# Substitutions in a minibinder against a YkvP/CgeB protein

The target is the spore protein YkvP/CgeB glycosyl transferase-like domain-containing protein from a Chloroflexota bacterium.

Target sequence: MAEIRRQVIRLAREFPQVCLVVGGIPEVYRLFDSLPESRRVFLPPVGADLHPALLAEMDILLVPLRDTPSNRMLSDRPLMAAGVRRIPWVASPIPAHRQWSEGGLLAATPDEWHGCLRRLILSPAEREQLGEAGRHKAEERETGRLGEAWFKAVGKSSD

Starting binder: MDFDDDIDEDERLLEDAASNGRATVYVRPADEGGSLEERVRRFRRLIKRVVEADNDDDRDDRRRR

Predicted starting complex, target first:
């Protein structure tokens, strides 16, 4: 378990420059009510495609996933979205995320999540370097995704 | 739930919403300019503009990707 609620609250208390952004559903946002409103922002749903100007204000994406059989089958879609916008990430190490050797940090345990987030909070230079590497990976992944889609289409027609 | 008996229900809600794409979580460390409060205020104004444009069916922003 990542215990991301606990780790983010600890880090926001340690680093007064940190602001949390929670998008999507208000129930998740309310999990952070112990932080003052000056330290957190709710992003209402704006459709499947997040507006680029909003994403440009993000510094670190978090993708915390429990280690379950269904989660192991999830795609790298959040990492692709972050990568194309040069947003570094910290993410649970499901198979699709492990294919990303660049663009972010993999974390499984609460201590690893805390350490990885703290590292990125403290280093704007590393955030920039990972964001640029993530963009490069997203561009390669998009090219490979087109080739993979062709391969899967050929395989399905032969079935 | 005997398999995840130490899981905080709050942590599970967050992780399930993230896995389903119903929630996203970001961290914004302050840059070296300006106060965090000013950055948050500017960001909230930006959110309001984006939400208002989305409610007005402004398709131009979506096509400028």
């Amino acid at each position: 378990m990542a215990e991301i609620r606990r780790q983010v609250i600890r880090l926001a208390r340690e680093f007064p420059q940190v602001c949390l952004v929670v998008g999507g559903i208000p129930e998740v946002y309310r999990l952070f009510d112990s932080l003052p409103e000056s330290r957190r922002v709710f992003l209402p749903p704006v459709g499947a495609d997040l507006h680029p100007a909003l994403l440009a204000e993000m510094d670190i994406l978090l993708v915390p996933l429990r280690d379950t059989p269904s989660n192991r089958m999830l795609s790298d879609r959040p990492l692709m979205a972050a990568g194309v916008r040069r947003i570094p990430w910290v993410a649970s190490p499901i198979p699709a995320h492990r294919q990303w050797s660049e663009g972010g940090l993999l974390a499984a345990t609460p201590d690893e999540w805390h350490g990885c987030l703290r590292r990125l909070i403290l280093s704007p230079a590393e955030r920039e370097q990972l964001g640029e590497a993530g963009r490069h990976k997203a561009e390669e992944r998009e090219t490979g995704r087109l080739g993979e889609a062709w391969f899967k289409a050929v395989g399905k027609s032969s079935d | 739930m005997d398999f995840d008996d130490d899981i905080d229900e709050d942590e599970r809600l967050l992780e399930d919403a993230a896995s389903n794409g119903r929630a996203t979580v970001y961290v914004r460390p302050a840059d070296e300019g300006g106060s965090l409060e000013e950055r948050v205020r500017r960001f909230r104004r930006l959110i309001k503009r984006v939400v208002e444009a989305d409610n007005d069916d402004d398709r131009d922003d979506r096509r400028r990707r």

All structures and outcomes here are predicted rather than measured, and real binding may differ.

## Round 1

E11->N + R22->L is predicted to be neutral, so the starting binder remains the template, the best design so far. Binder E11, in the first helix, hydrogen-bonds to the backbone of target I4, R5 and R6, whereas the shorter asparagine holds no lasting contact. The loop substitution at 22 gives up a backbone hydrogen bond to target I25. The pose shifts, which may offset these losses.

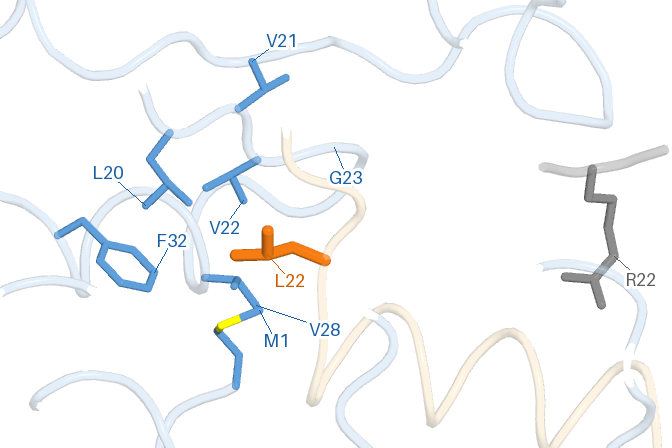
R22->L near target V21, V22 and G23, with the old binder overlaid on the new pose (old side chain gray, new orange, target residues blue). Here and below, any dashes link polar atoms that lie close in one sampled model; only those that persist from model to model count as bonds in the text.

## Round 2

V27->I + A30->P + F43->L leaves expected affinity about the same. On the binder's strand, I27 keeps its backbone bond to target I60 and reaches target L117. Proline lacks an amide hydrogen, consistent with position 30 losing its backbone bond to target Q17. In the second helix, binder L43 retains target V41 and E57 but loses V21, L54 and M58.

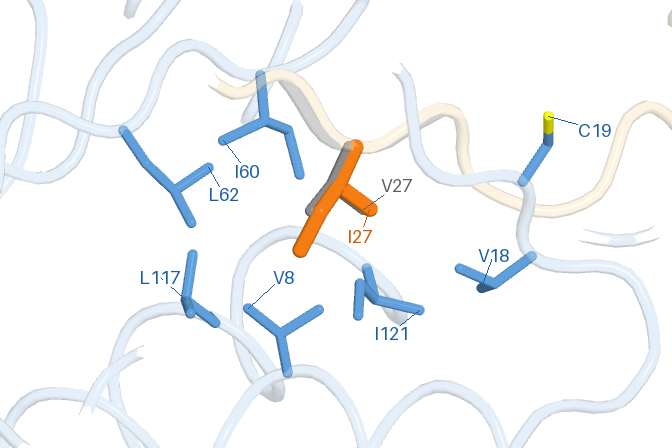
V27->I beside target I60, L62, L117 and I121.

## Round 3

With E11->T + Y26->N, the modelled interaction is about as strong as before. Threonine, like asparagine, makes no steady contact from position 11. Binder N26 abandons the tyrosine's packing against target V21, M58, I60 and L61, and its backbone pairs with target C19 instead of V21. A new salt bridge from binder R28 to target D59 may compensate.

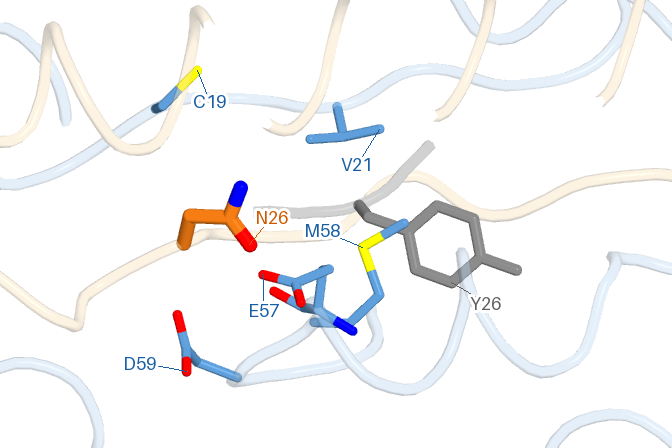
Y26->N near target C19, V21 and M58, with the old binder overlaid on the new pose.

## Round 4

The calculation neither favors nor disfavors E15->L + P29->R. Binder L15 still rests against target P64 and R66 but loses the hydrogen bond to target A2. At the strand's end, binder R29 hydrogen-bonds to target D59 and I121, a gain perhaps cancelled by repulsion from nearby target R127.

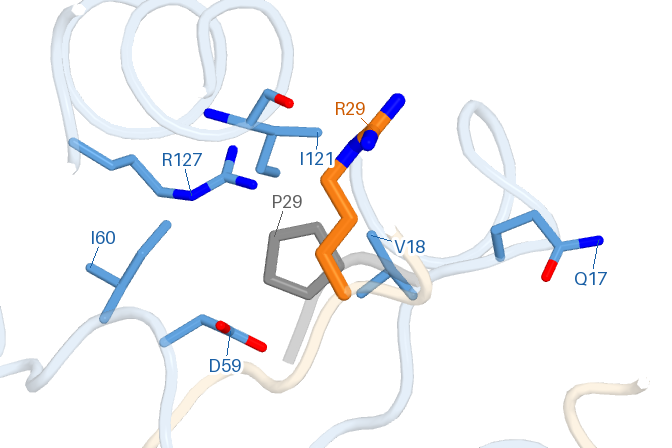
P29->R beside target D59, I121 and R127.

## Round 5

S19->M + L46->V + I47->T is expected to reduce affinity, and the binder cannot be placed reliably. In the template, S19 only grazes the target, while L46 and I47 together cover target L43, P44, A53 and L54. A shorter valine and a polar threonine may cover this nonpolar patch poorly, although the larger methionine could also be responsible.

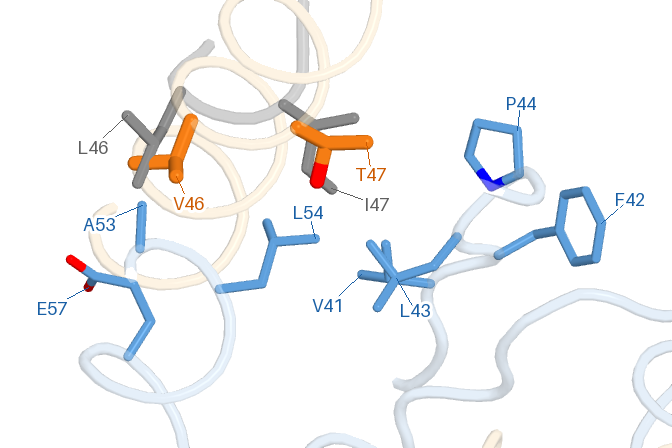
L46->V + I47->T near target L43, P44, A53 and L54.

## Round 6

E15->W + T24->N + D54->I is predicted to bind about as tightly as the template. Binder W15 spreads across target I4, V28, L31 and F32 but forfeits the hydrogen bond to target A2. Binder N24 trades backbone pairing with target G23 for contact with L61, and position 54 stays peripheral. The added packing may merely balance the lost bonds.

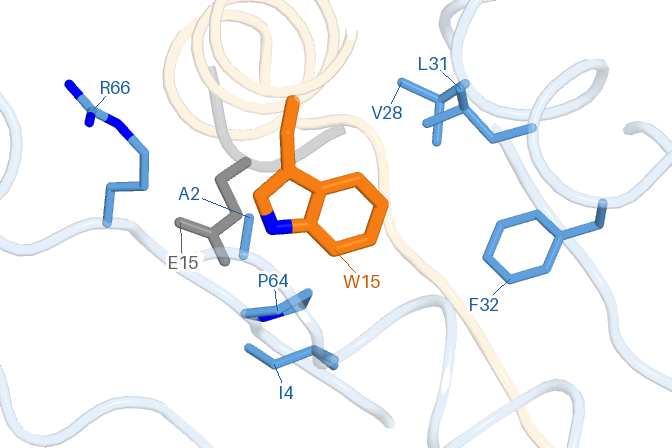
E15->W among target I4, V28, L31, F32 and P64.

## Round 7

No appreciable change in affinity is expected from E15->L + T24->S + V27->I. Binder L15 behaves as before, and S24 preserves the backbone bond to target G23. Binder I27 adds contact with target V18 and a backbone bond to target D59, while binder L14 loses target F32.

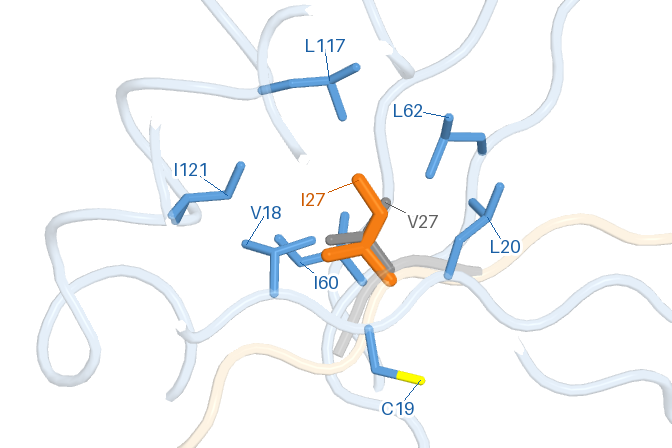
V27->I near target V18, I60, L62 and I121.

## Round 8

L13->Q + V27->I + I47->L is predicted to be neutral. Binder Q13 keeps target L31 but loses E27, and binder I27 again pairs with target D59 and I60. Leucine at 47 touches the same residues as isoleucine, suggesting that either nonpolar shape fits there.

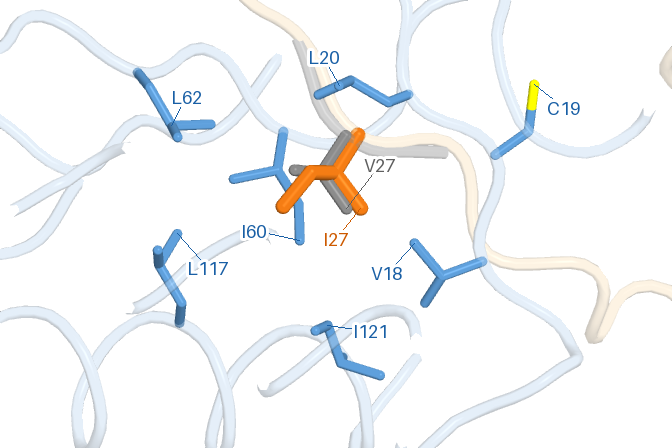
V27->I with target V18, I60 and L62.

## Round 9

D10->L + A23->F + R44->W is strongly disfavored by the calculation, which finds no dependable pose. Binder D10 can no longer form its salt bridge with target R5, and the arginine that bonds to the backbone of target E37 and R40 is gone. Phenylalanine may also crowd target V28, where binder A23 sits. These effects cannot be separated.

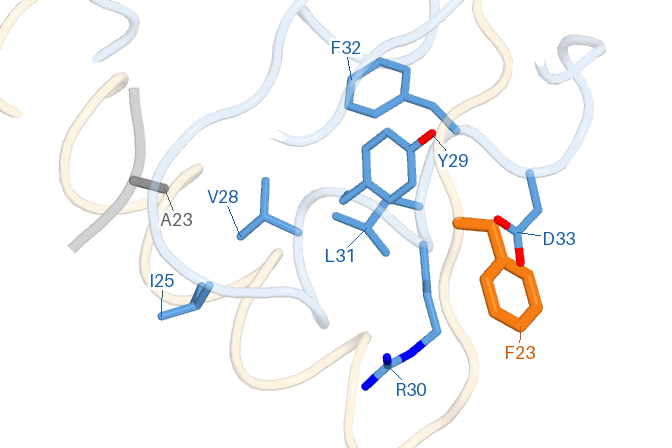
A23->F near target I25, V28 and F32, with the variant overlaid on the template's pose.

## Round 10

The modelled interaction gets weaker with A23->E + L36->A, and the binder's placement becomes uncertain. Glutamate would put a charge against nonpolar target V28, while alanine shortens the side chain that meets target Q17. Together with round 9, this suggests that position 23 prefers a small residue, though neither round isolates it.

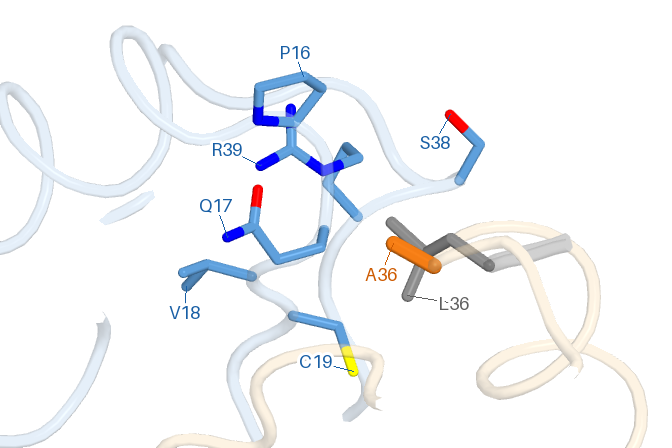
L36->A near target P16, Q17 and V18.

## Round 11

D10->L + V50->N is predicted to be deleterious, leaving no trustworthy pose. Binder V50 lies against target H51 and L54, where a polar amide may be costly to bury. D10->L also features in round 9 and may contribute, yet the loss of its salt bridge to target R5 is tolerated in rounds 1 and 6.

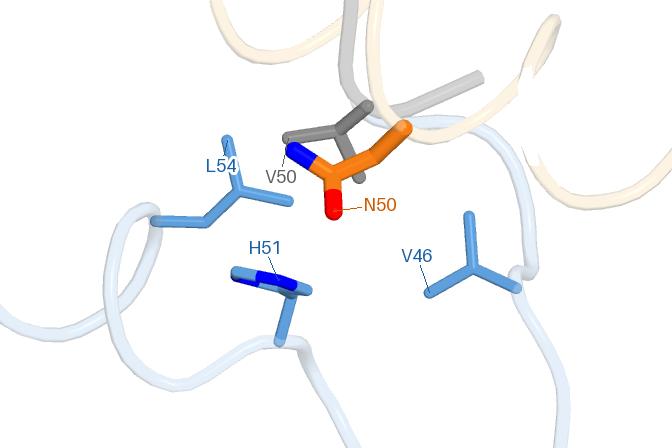
V50->N beside target V46, H51 and L54.

## Round 12

D8->E + P29->L is expected to enhance affinity greatly, and this variant becomes the template. Binder L29 keeps the proline's contacts with target D59 and I121 and extends to Q17, V18 and R127. Unlike proline, it has a backbone amide hydrogen, and the backbones of binder L29 and V27 now both bond to target D59.

Arginine at 29 also bonds to D59 in round 4, without a net gain, so broader packing free of charge repulsion is the likelier explanation. Position 8 hardly meets the target, but a contribution from it cannot be excluded.

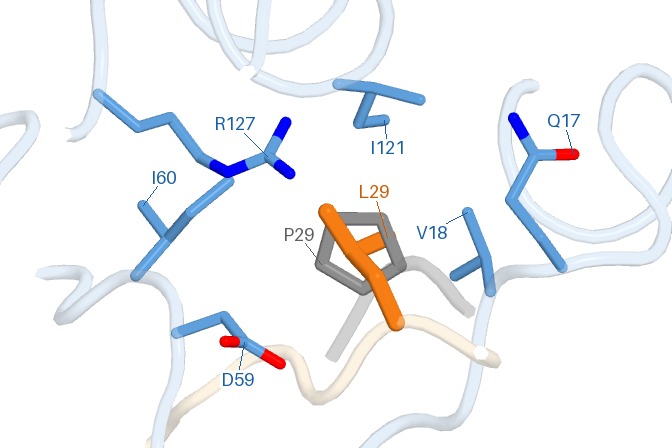
P29->L among target Q17, V18, D59, I121 and R127.

## Round 13

V27->R + L36->F is predicted to bind much more weakly than the new template, with no reliable pose. Binder V27 lies against target I60 in a nonpolar groove, where a long, charged arginine could disrupt strand pairing. Binder L36 only skims the target in this template, though a bulkier ring might clash.

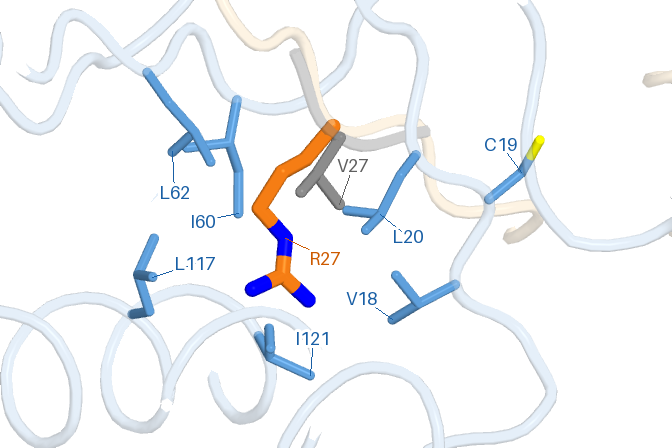
V27->R facing target V18, I60, L62 and I121.

## Round 14

V27->I + R28->M is predicted to be beneficial, and both substitutions join the template. Binder I27 adds contact with target L62. Binder M28 keeps its backbone bond to target C19 and packs against that residue, while binder R39 takes over the salt bridge to target E57. Because V27->I appears earlier only in neutral combinations, the gain may come from methionine or from the new context of binder L29.

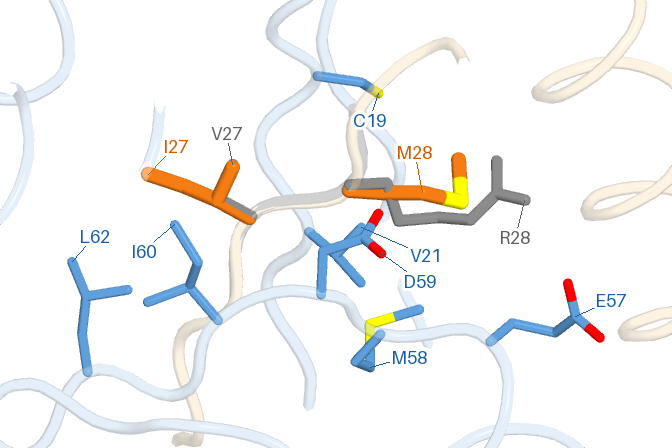
V27->I + R28->M near target C19, E57, I60 and L62.

## Round 15

The modelled interaction gets stronger with A18->I + T24->S + F43->L, and all three are carried forward. Binder I18 offers target P64 a larger nonpolar surface, and S24 still pairs with target G23. Binder L43 touches less of the target than phenylalanine does, but farther along the helix, binder I47 gains target P44 and binder V50 gains target V46 and L50. The helix may settle differently, although the contacts single out no cause, and both T24->S and F43->L occur earlier in neutral combinations.

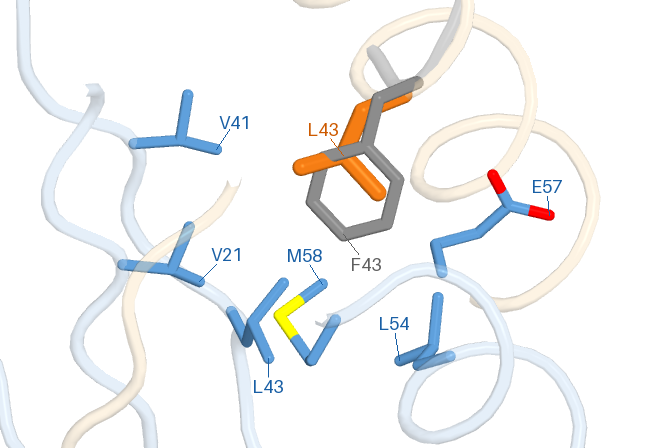
Binder F43->L beside target V41, E57 and M58.

## Round 16

F3->D + D57->E leaves predicted affinity essentially unchanged, and the template is kept. Neither binder position has a persistent contact with the target before or after substitution.

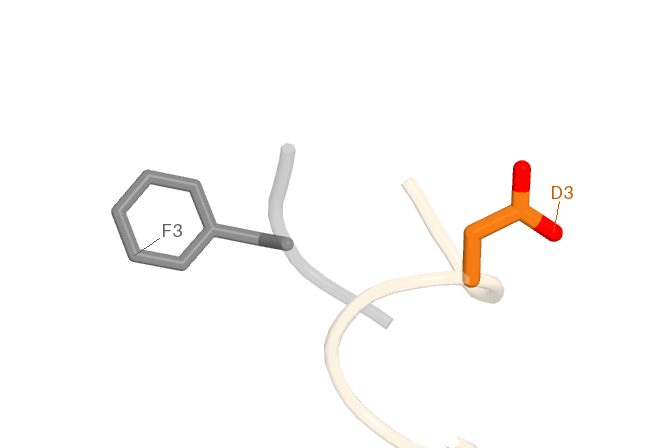
F3->D with the old binder overlaid on the new pose and no target residue close enough to draw.

## What the target wants from a binder

The best design, from round 15, carries D8->E + A18->I + T24->S + V27->I + R28->M + P29->L + F43->L and is predicted to bind far more tightly than the starting binder.

Final sequence: MDFDDDIEEDERLLEDAISNGRASVYIMLADEGGSLEERVRRLRRLIKRVVEADNDDDRDDRRRR

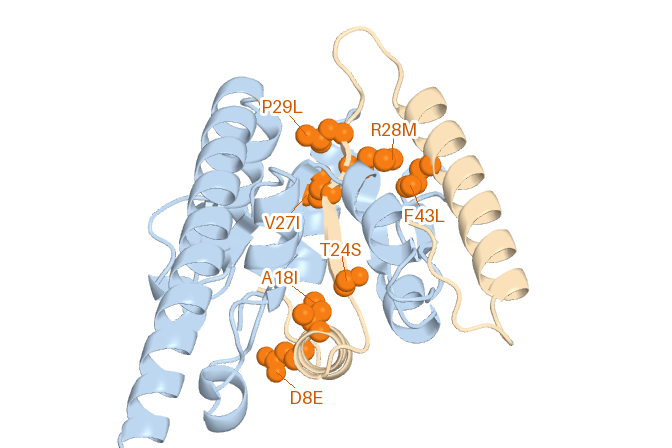
The final complex, with the target pale blue, the binder pale orange and the substituted side chains as orange spheres.

The predictions favor a binder whose residues 24 to 30 pair, backbone to backbone, with target Q17 to G23 and D59 to L62. Nonpolar side chains suit this strand: isoleucine at 27, methionine at 28 and, probably most important, leucine at 29.

The binder's helices complete the modelled interface. In the first, L14 and I18 cover target I4, F32 and P64, and D16 pairs with target R66, while the glutamates at 11 and 15 appear replaceable. In the second, aliphatic residues at 43, 46, 47 and 50 cover the surface around target V41, P44 and L54.

The calculation disfavors variants with charge at 27, bulk or charge at 23, polar residues at 47 or 50, or replacements of binder D10, L36 or R44. Each of these cautions is an inference from combined substitutions.